# Shaping an antibody against a Uma2 family endonuclease

The starting design is an antibody Fv, with a heavy chain (HC) and a light chain (LC), set against a Uma2 family endonuclease from Hymenobacter sp. BRD67, possibly just one domain of it. Every structure and binding effect described here comes from computation, and none has been measured.

Target: MGKRYNSLSLAPTTAIEILSPTQALDLLITKIREFYFPAGVQSAWLIAPAVKSVYLFLPGQPAKVYGSGTLHDPITQFDVSLEALFK

Starting design: VH: QVQLVQSGAEVKKPGASVKVSCKASGFTSTNYFMHWVRQAPGQRLEWMGWIVPRSGKTIYDAKFQGRVTITRDTSASTAYMELSSLRSEDTAVYYCARNLNKILPAAVWGQGTLVTVSS VL: DIVMTQSPDSLAVSLGERATINCKSSQSVFSGMINKNELAWYQQKPGQPPKLLIYWASTRASGVPDRFSGSGSGTDFTLTISSLQAEDVAVYYCKQDYDYDTFGGGTKVEIK

The predicted pose of the binder on its target:
Amino acid sequence: MGKRYNSLSLAPTTAIEILSPTQALDLLITKIREFYFPAGVQSAWLIAPAVKSVYLFLPGQPAKVYGSGTLHDPITQFDVSLEALFK
Amino acid sequence: QVQLVQSGAEVKKPGASVKVSCKASGFTSTNYFMHWVRQAPGQRLEWMGWIVPRSGKTIYDAKFQGRVTITRDTSASTAYMELSSLRSEDTAVYYCARNLNKILPAAVWGQGTLVTVSS
Amino acid sequence: DIVMTQSPDSLAVSLGERATINCKSSQSVFSGMINKNELAWYQQKPGQPPKLLIYWASTRASGVPDRFSGSGSGTDFTLTISSLQAEDVAVYYCKQDYDYDTFGGGTKVEIK
């Protein structure tokens, strides 16, 4: 029986957030690593439309920043073209 | 049994600083956020900021940026809030609070510390 | 900053009757990261620290009686006390922690 903070923490395996102009990026990164990953989120995407970039977060790893090309999420095996995402 | 115990009441003059302590005991998790929240007499609760004790990372509400400093001593399981350049509207009860686990909001609160600022 | 607006400022309710408290946020507090509204309700009695009642808009904290329930999503939230009891006389606060924590102005609940 592994650790489970409660069944009510029904966090998605992969979480995606579109960064709003008013959100502090540092606050959201801190929440991802200190809140969301312990709750069971296994990968997180921050989509920053203003700079046409996507940040990929995985537990225990530095963030990967994509400004072009294709993002690969090893948790979902999903690939996303940044060109398609931001067209 | 989990608890947060704060330092005693303070009386200060305008322009001084105050440092309030908050000692944690009985907790089994070290991954948490320690919040500081104040409440002036008859007023709403006002969030000031928090610290991640493990990393020392702090986040402050803009209203207090530049006047508040939140620190910790991990060996003593104690967090501190220092507020500088005090004025009469800083008269309030100051609370520390922490979550029980990483994803929940603050659930355990200290007893509060009254700080009175008067001439 | 996300502004939290509670209504009414005060509420008088007869024992055993329903009390309803509203909270509106100036923008959505829904987190796609955890698929939850990051909205909590606290109860505060005179001379005491706040007590967590509800988190994630509708989940009761441990030990909170069934008569307390939360509902709503996005920007509009409600705390309901289905059958008011004498010990429920308090001030109730909503709080968001989606972006920097902010509290509502509070709603004082009294017995009519």
């Amino acid at each position: 029986m592994g650790k489970r903070y409660n069944s009510l923490s029904l966090a998605p395996t992969t979480a995606i957030e579109i960064l709003s102009p008013t959100q502090a990026l540092d606050l959201l990164i801190t929440k991802i690593r200190e809140f969301y990953f312990p709750a069971g989120v296994q990968s997180a995407w921050l989509i920053a439309p203003a700079v046409k970039s996507v940040y990929l977060f995985l537990p225990g790893q530095p963030a990967k920043v994509y400004g072009s090309g294709t993002l690969h999420d090893p948790i979902t095996q999903f690939d996303v073209s940044l060109e398609a995402l931001f067209k | 049994q989990v608890q947060l115990v704060q330092s005693g009441a303070e009386v200060k003059k305008p322009g001084a600083s105050v440092k309030v302590s908050c000692k944690a005991s009985g907790f089994t998790s070290t991954n948490y956020f320690m919040h500081w929240v104040r409440q002036a007499p008859g007023q709403r609760l006002e969030w000031m900021g928090w610290i991640v004790p493990r990393s020392g990372k702090t986040i402050y509400d803009a209203k207090f940026q530049g006047r508040v400093t939140i620190t910790r001593d991990t060996s003593a399981s104690t967090a501190y809030m220092e507020l500088s350049s005090l004025r009469s509207e800083d008269t309030a009860v100051y609370y520390c609070a922490r979550n029980l686990n990483k994803i929940l909001p603050a659930a355990v609160w200290g007893q509060g510390t009254l700080v009175t600022v008067s001439s | 900053d996300i502004v939290m607006t509670q209504s009414p400022d005060s509420l008088a309710v007869s024992l055993g009757e329903r009390a309803t408290i509203n909270c509106k946020s100036s923008q959505s507090v829904f987190s796609g990261m955890i698929n939850k509204n990051e909205l909590a309700w606290y109860q505060q009695k005179p001379g005491q620290p706040p007590k967590l009642l509800i988190y994630w808009a509708s989940t009761r904290a441990s030990g909170v009686p069934d008569r307390f329930s939360g509902s709503g999503s996005g920007t509009d939230f409600t705390l309901t006390i289905s059958s008011l009891q004498a010990e429920d006389v308090a001030v109730y606060y909503c709080k968001q922690d989606y972006d920097y924590d902010t509290f509502g102005g509070g709603t004082k609940v009294e017995i009519k």

Residues are numbered sequentially along each chain, without an antibody numbering scheme. The HC lies along a helical stretch of the target, from D26 to P38. The LC reaches the same stretch, the loop at target T22 to A24, and a strand carrying target E17. LC M33 nestles among target A15, E17, I32, Y36, A44 and L46.

Each mutant is compared with its parent, the best design up to that point.

## 1. HC K102Y and LC Y100W

HC K102 rests against target F35 and P38, and LC Y100 against target A24 and L27. What happens with larger aromatic side chains at both?

Result: The pair is predicted to diminish binding. The mutant cannot be placed reliably on the target, so its contacts are unknown, and either substitution could be responsible.

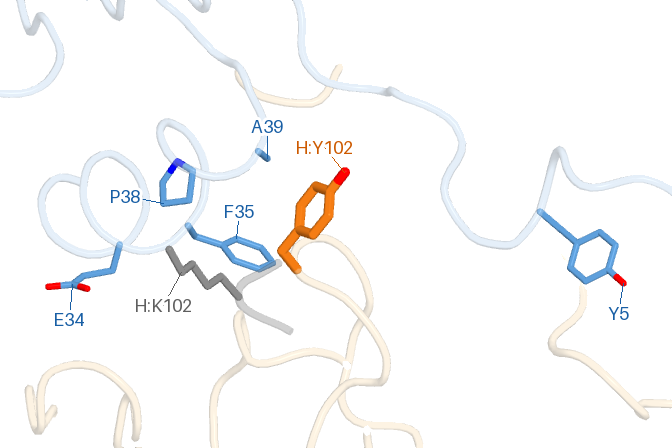
HC K102Y near target F35 and P38, with the old side chain gray, the new one orange and target residues blue. Dashes in these pictures mark polar contacts in a single prediction; a bond that most other predictions lack is treated as absent in the text.

## 2. HC I59W and N101V, LC M33W and I34L

HC I59 touches target L27, while HC N101 has no steady partner. LC M33 sits in its largely nonpolar patch, and LC I34 meets target Y36. How do these four substitutions fare together?

Result: Predicted binding diminishes, and no trustworthy pose emerges. Tryptophan may be too bulky for one of these sites, but the effects cannot be separated.

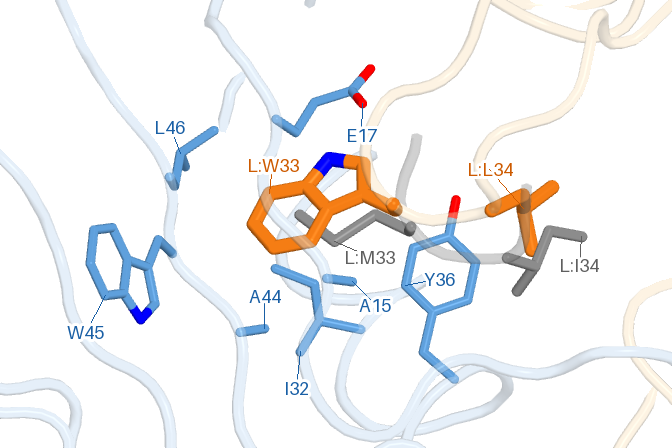
LC M33W and I34L beside target A15, I32, Y36 and L46.

## 3. LC D99Y

This aspartate only grazes target T22 to A24, L27 and K31. What does a tyrosine do here?

Result: Predicted binding is about the same, and the parent stays. The tyrosine lies against target Q23 and L27 and hydrogen-bonds to the A24 backbone. Losses elsewhere, including the bond from LC Q27 to target T22, may offset these gains.

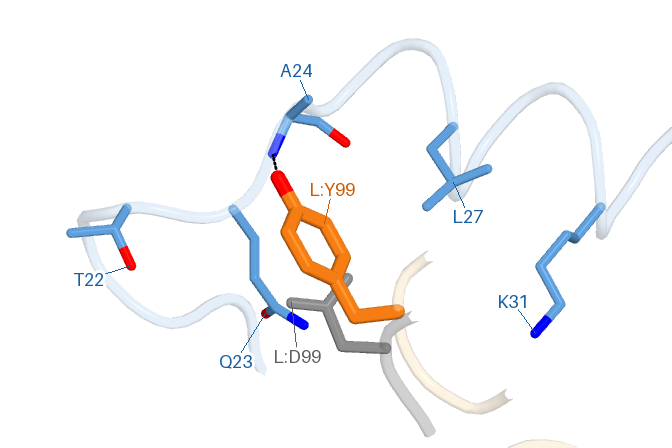
LC D99Y with target Q23, A24 and L27.

## 4. LC G32A

This CDR-L1 glycine hydrogen-bonds through its backbone to target E17. Does adding a methyl group matter?

Result: The substitution is predicted to diminish binding, and the pose is uncertain. Glycine may allow a close approach or a backbone shape that alanine disfavors.

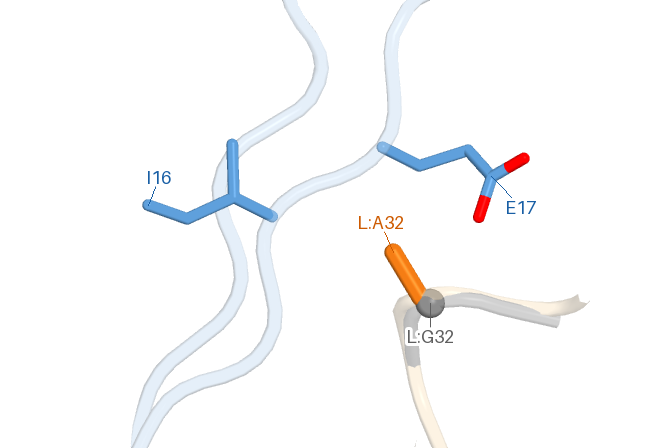
LC G32A next to target I16 and E17.

## 5. LC Q27L

The glutamine hydrogen-bonds to target T22. What follows from a leucine, whose side chain cannot?

Result: Binding is predicted to change little, so the parent is retained. The bond may be dispensable, though the mutant's pose is too doubtful to show how it adjusts.

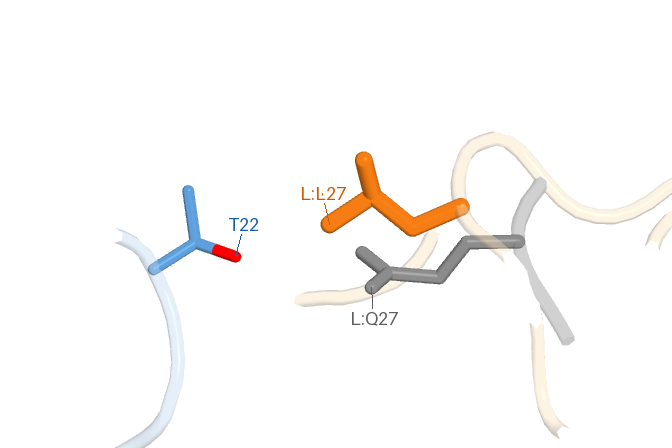
LC Q27L beside target T22.

## 6. HC W50L and K102L

HC W50 covers target L27 and T30, and HC K102 leans on target F35 and P38. How does leucine serve at both positions?

Result: Predicted binding holds roughly level, and neither substitution is kept. HC L50 merely brushes target F35, HC L102 contacts target P38 and A39, and the salt bridge from HC K57 to target D26 disappears. Either these positions are tolerant or opposing effects cancel.

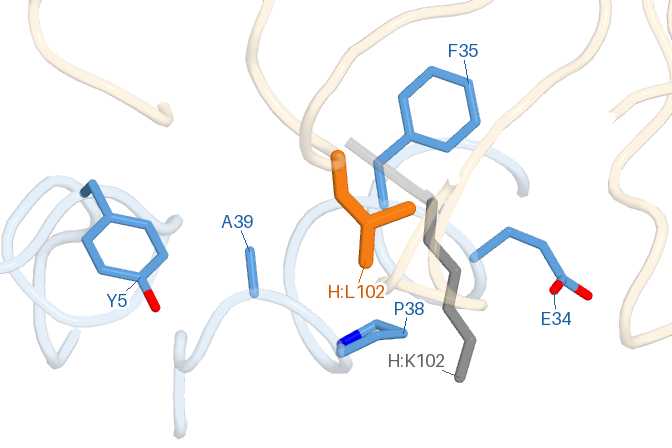
HC K102L near target F35, P38 and A39.

## 7. HC M34L and LC G32S

HC M34 makes no lasting target contact, while LC G32 has its backbone bond to target E17. What do leucine and a small polar serine bring?

Result: Together they are predicted to diminish binding, with no dependable pose. The earlier alanine result casts suspicion on the serine, although HC M34L may contribute.

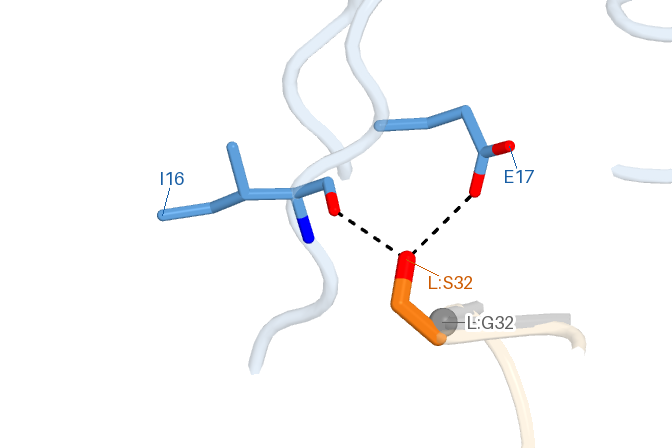
LC G32S alongside target I16 and E17.

## 8. HC L104I and LC Y98R

HC L104 has no steady partner. LC Y98 hydrogen-bonds to target E17 and Q23 and, through its backbone, to target K31. What is the effect of rebranching the first and charging the second?

Result: This mutant is predicted to boost binding and becomes the parent. LC R98 forms a salt bridge with target E17 and still bonds to Q23, while HC I104 lightly touches target F35. Pairing opposite charges is a plausible explanation, but the isoleucine may share the credit.

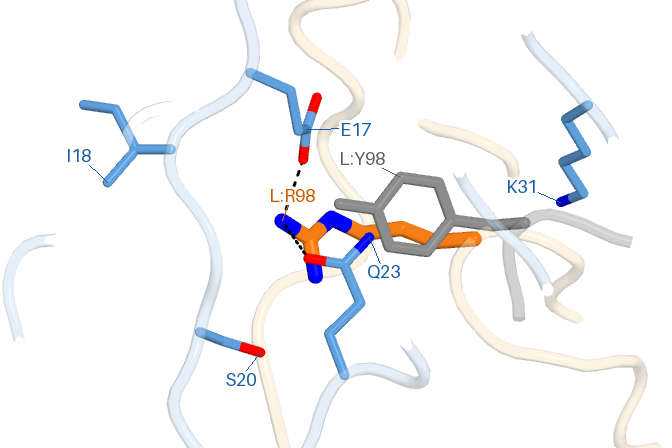
LC Y98R among target E17, I18 and Q23.

## 9. HC N101D

This CDR-H3 asparagine makes only glancing contact with target F35. Does a similarly shaped acid behave differently?

Result: A boost in binding is predicted, and the substitution is carried forward. The aspartate has no steady target contact, so the contacts do not explain the gain.

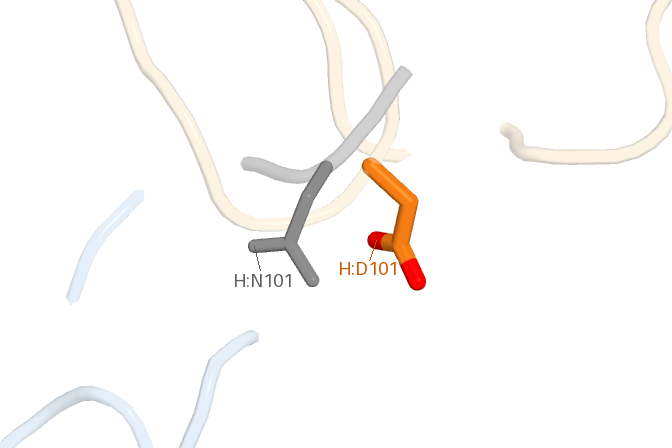
HC N101D, with no target residue close enough to be drawn.

## 10. LC G32D

The glycine's backbone still bonds to target E17. How does an aspartate do in its place?

Result: It is predicted to diminish binding sharply. The backbone bond survives, but the new carboxylate sits close to that of target E17, and LC M33 loses a contact with target I16. Repulsion probably adds to the cost of giving up glycine.

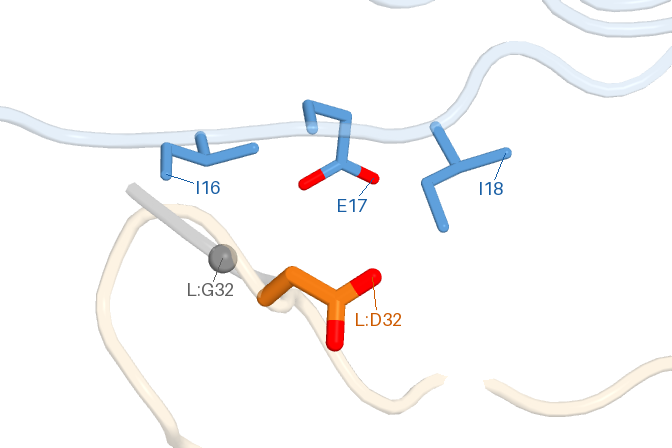
LC G32D with target I16, E17 and I18.

## 11. LC S31K and G32V

LC S31 skims target E17 and Y36, next to the backbone bond from LC G32 to E17. What comes of a positive charge and a branched neighbor?

Result: Predicted binding diminishes greatly. The lysine reaches target E17 but also approaches the like charge of target K31, while the valine keeps the backbone bond. Repulsion, a strained loop or both could be the cause.

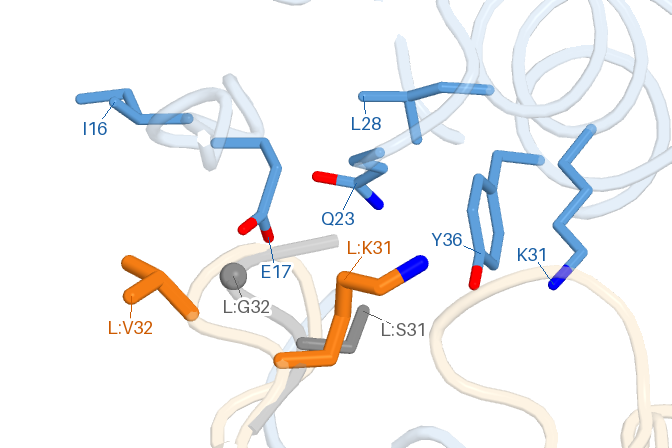
LC S31K and G32V near target E17, K31 and Y36.

## 12. HC I104V, LC G32N, N35L and Y100V

In the parent, HC I104 contacts target F35, LC G32 bonds to target E17, LC N35 hardly reaches target P12, and LC Y100 covers target A24 and L27. How does this combination compare?

Result: The set is predicted to diminish binding. HC V104 and LC N32 keep their predecessors' contacts, and LC L35 settles against target P12. However, LC V100 only grazes target A24 and L27, and HC N31 loses its hold on target F35. The smaller residue at LC 100 and the missing glycine are both plausible causes.

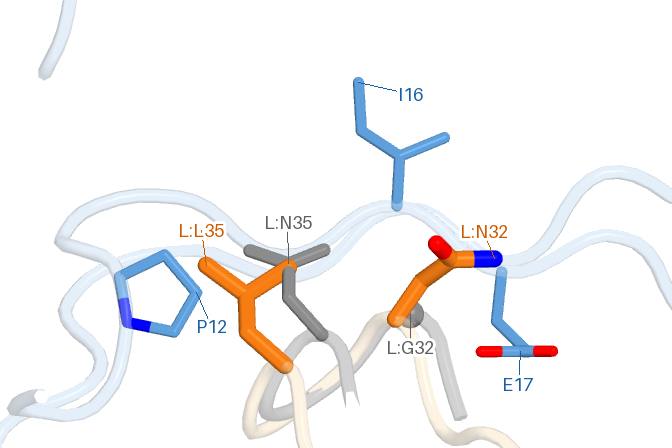
LC G32N and N35L with target P12, I16 and E17.

## 13. HC V52I and I59R

These CDR-H2 residues lie against target E34 and L27, respectively. What happens when the first grows slightly and the second gains a charge?

Result: Binding is predicted to diminish steeply. HC I52 still meets target E34, but HC R59 finds no steady partner, and a salt bridge from HC R54 to target E34 is lost. Arginine is probably a poor match for the nonpolar target L27, though it is not tested alone.

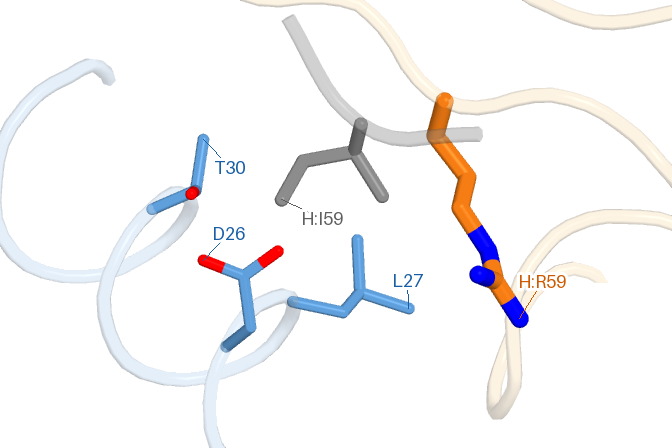
HC I59R near target D26, L27 and T30.

## 14. HC N31S, LC G32A, R98Y and D99S

HC N31 bonds to the backbone of target F35. LC G32 bonds to target E17, and LC R98 engages target E17, I18 and Q23. LC D99 touches target Q23 and bonds to the A24 backbone. What does replacing all four do?

Result: The mutant is predicted to diminish binding. LC Y98 offers target E17 a hydrogen bond in place of the salt bridge, LC S99 shifts to the target T22 backbone, and HC S31 makes only faint contacts. LC A32 keeps its backbone bond. These changes may matter, but LC G32A was unfavorable by itself and could explain the loss.

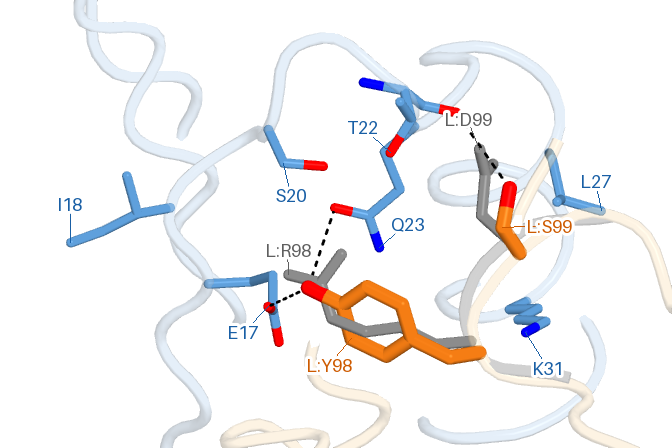
LC R98Y and D99S among target E17, T22 and Q23.

## 15. LC I34V

This isoleucine rests on target Y36. What does trimming one carbon do?

Result: Valine is predicted to boost binding and joins the parent. It keeps the contact with target Y36, while LC E38 regains a hydrogen bond to that tyrosine and LC W56 loses touch with target L10. The smaller side chain may let the loop settle more comfortably.

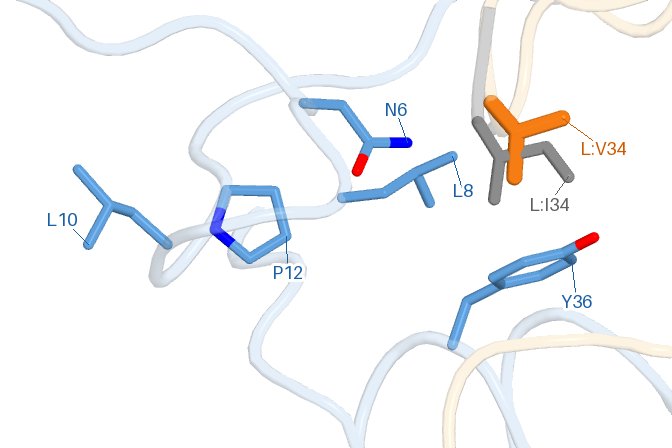
LC I34V beside target L10, P12 and Y36.

## 16. HC R54Y and P105T, LC E38L and A61E

HC R54 forms a salt bridge with target E34, and LC E38 hydrogen-bonds to target Y36. HC P105 and LC A61 have no steady partners. What is the net effect of changing all four?

Result: Predicted binding gets a boost, and all four are carried forward. HC Y54 lies against target E34 and P38 and bonds to E34 through its backbone. The other three make no lasting target contact. New hydrogen bonds join HC S55 to target E34 and LC S31 to target E17, while HC N31 leaves target F35. A closer fit around E34 may outweigh the lost polar contacts, but no single substitution can be credited.

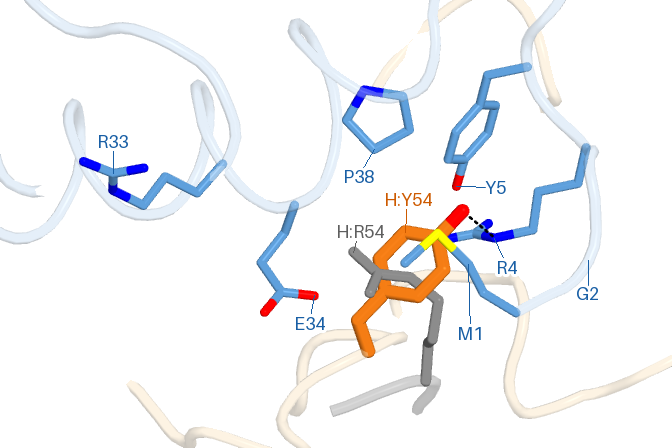
HC R54Y near target R4, E34 and P38.

## 17. HC Y54R and I104L, LC G32A and R98Y

HC Y54 contacts target E34 and P38, and HC I104 spans target K31, F35 and Y36. LC G32 and R98 both engage target E17. What happens when three starting residues return alongside the alanine?

Result: The combination is predicted to diminish binding markedly. HC R54 keeps only target P38, HC L104 no longer reaches target Y36, and LC Y98 cannot supply the salt bridge. The bonds from HC S55 and LC S31 also vanish. This fits a role for the replaced residues, although LC G32A again clouds the comparison.

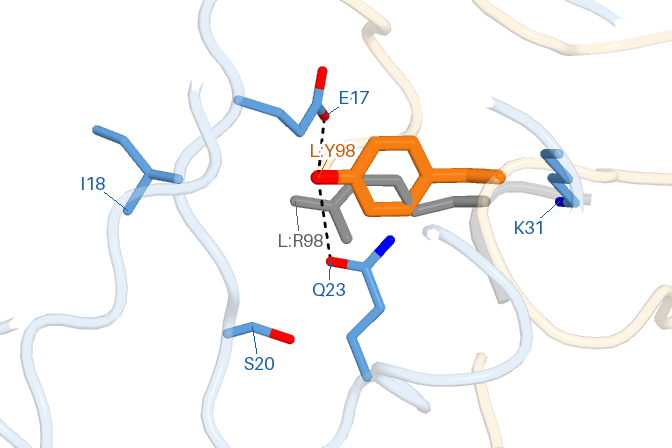
LC R98Y with target E17, Q23 and K31.

## 18. LC D97S

This aspartate hydrogen-bonds to target K31 through its backbone. Does its side chain matter?

Result: Serine is predicted to diminish binding. The backbone bond remains, and the only contact lost is between LC W56 and target L8, which explains little. The acid might support CDR-L3 or attract target K31 from a distance.

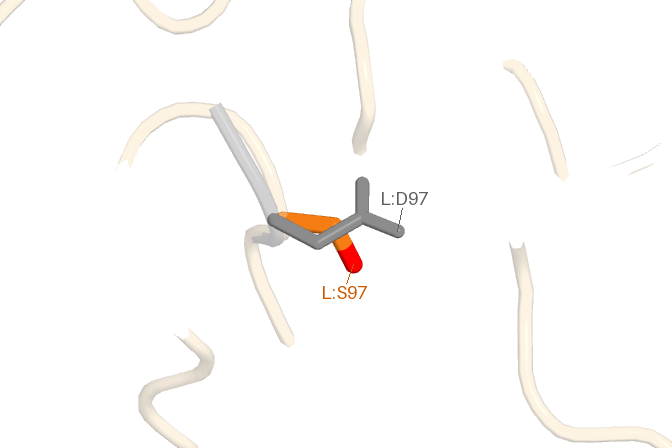
LC D97S, with no target residue near enough to be shown.

## The best design

Mutant 16 is the best overall, with a confidently modelled interface and much stronger predicted binding than the start. It carries HC R54Y, N101D, L104I and P105T, and LC I34V, E38L, A61E and Y98R.

Final design: VH: QVQLVQSGAEVKKPGASVKVSCKASGFTSTNYFMHWVRQAPGQRLEWMGWIVPYSGKTIYDAKFQGRVTITRDTSASTAYMELSSLRSEDTAVYYCARNLDKIITAAVWGQGTLVTVSS VL: DIVMTQSPDSLAVSLGERATINCKSSQSVFSGMVNKNLLAWYQQKPGQPPKLLIYWASTRESGVPDRFSGSGSGTDFTLTISSLQAEDVAVYYCKQDRDYDTFGGGTKVEIK

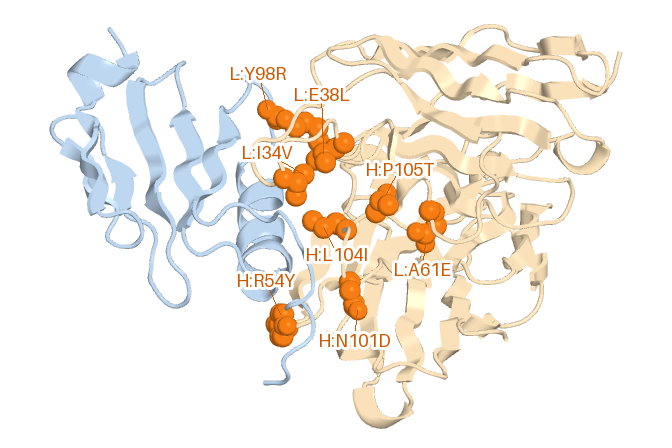
The final complex, with the target pale blue, the binder pale orange and side chains that differ from the start as orange spheres.

## What this target wants from a binder

Around target E17, the predictions favor glycine at LC 32, since every mutant replacing it falls behind its parent. They also favor a design with serine at LC 31 and arginine at LC 98, both engaging E17, though neither is tested alone. Methionine at LC 33 covers the neighboring nonpolar patch, and valine is preferred to isoleucine at LC 34, against target Y36.

Along the helical stretch, the favored design sets nonpolar or aromatic side chains against the target: HC I59 and LC Y100 at L27, HC F33 and I104 at F35, and HC V52 and Y54 at E34. HC K57 pairs with target D26. Aspartate is favored at HC 101 and LC 97, for reasons the contacts leave unclear.

The predictions argue most clearly against an acid at LC 32, beside target E17. With less certainty, they also discourage lysine at LC 31 near target K31, arginine at HC 59, and tryptophans in place of residues that already fit.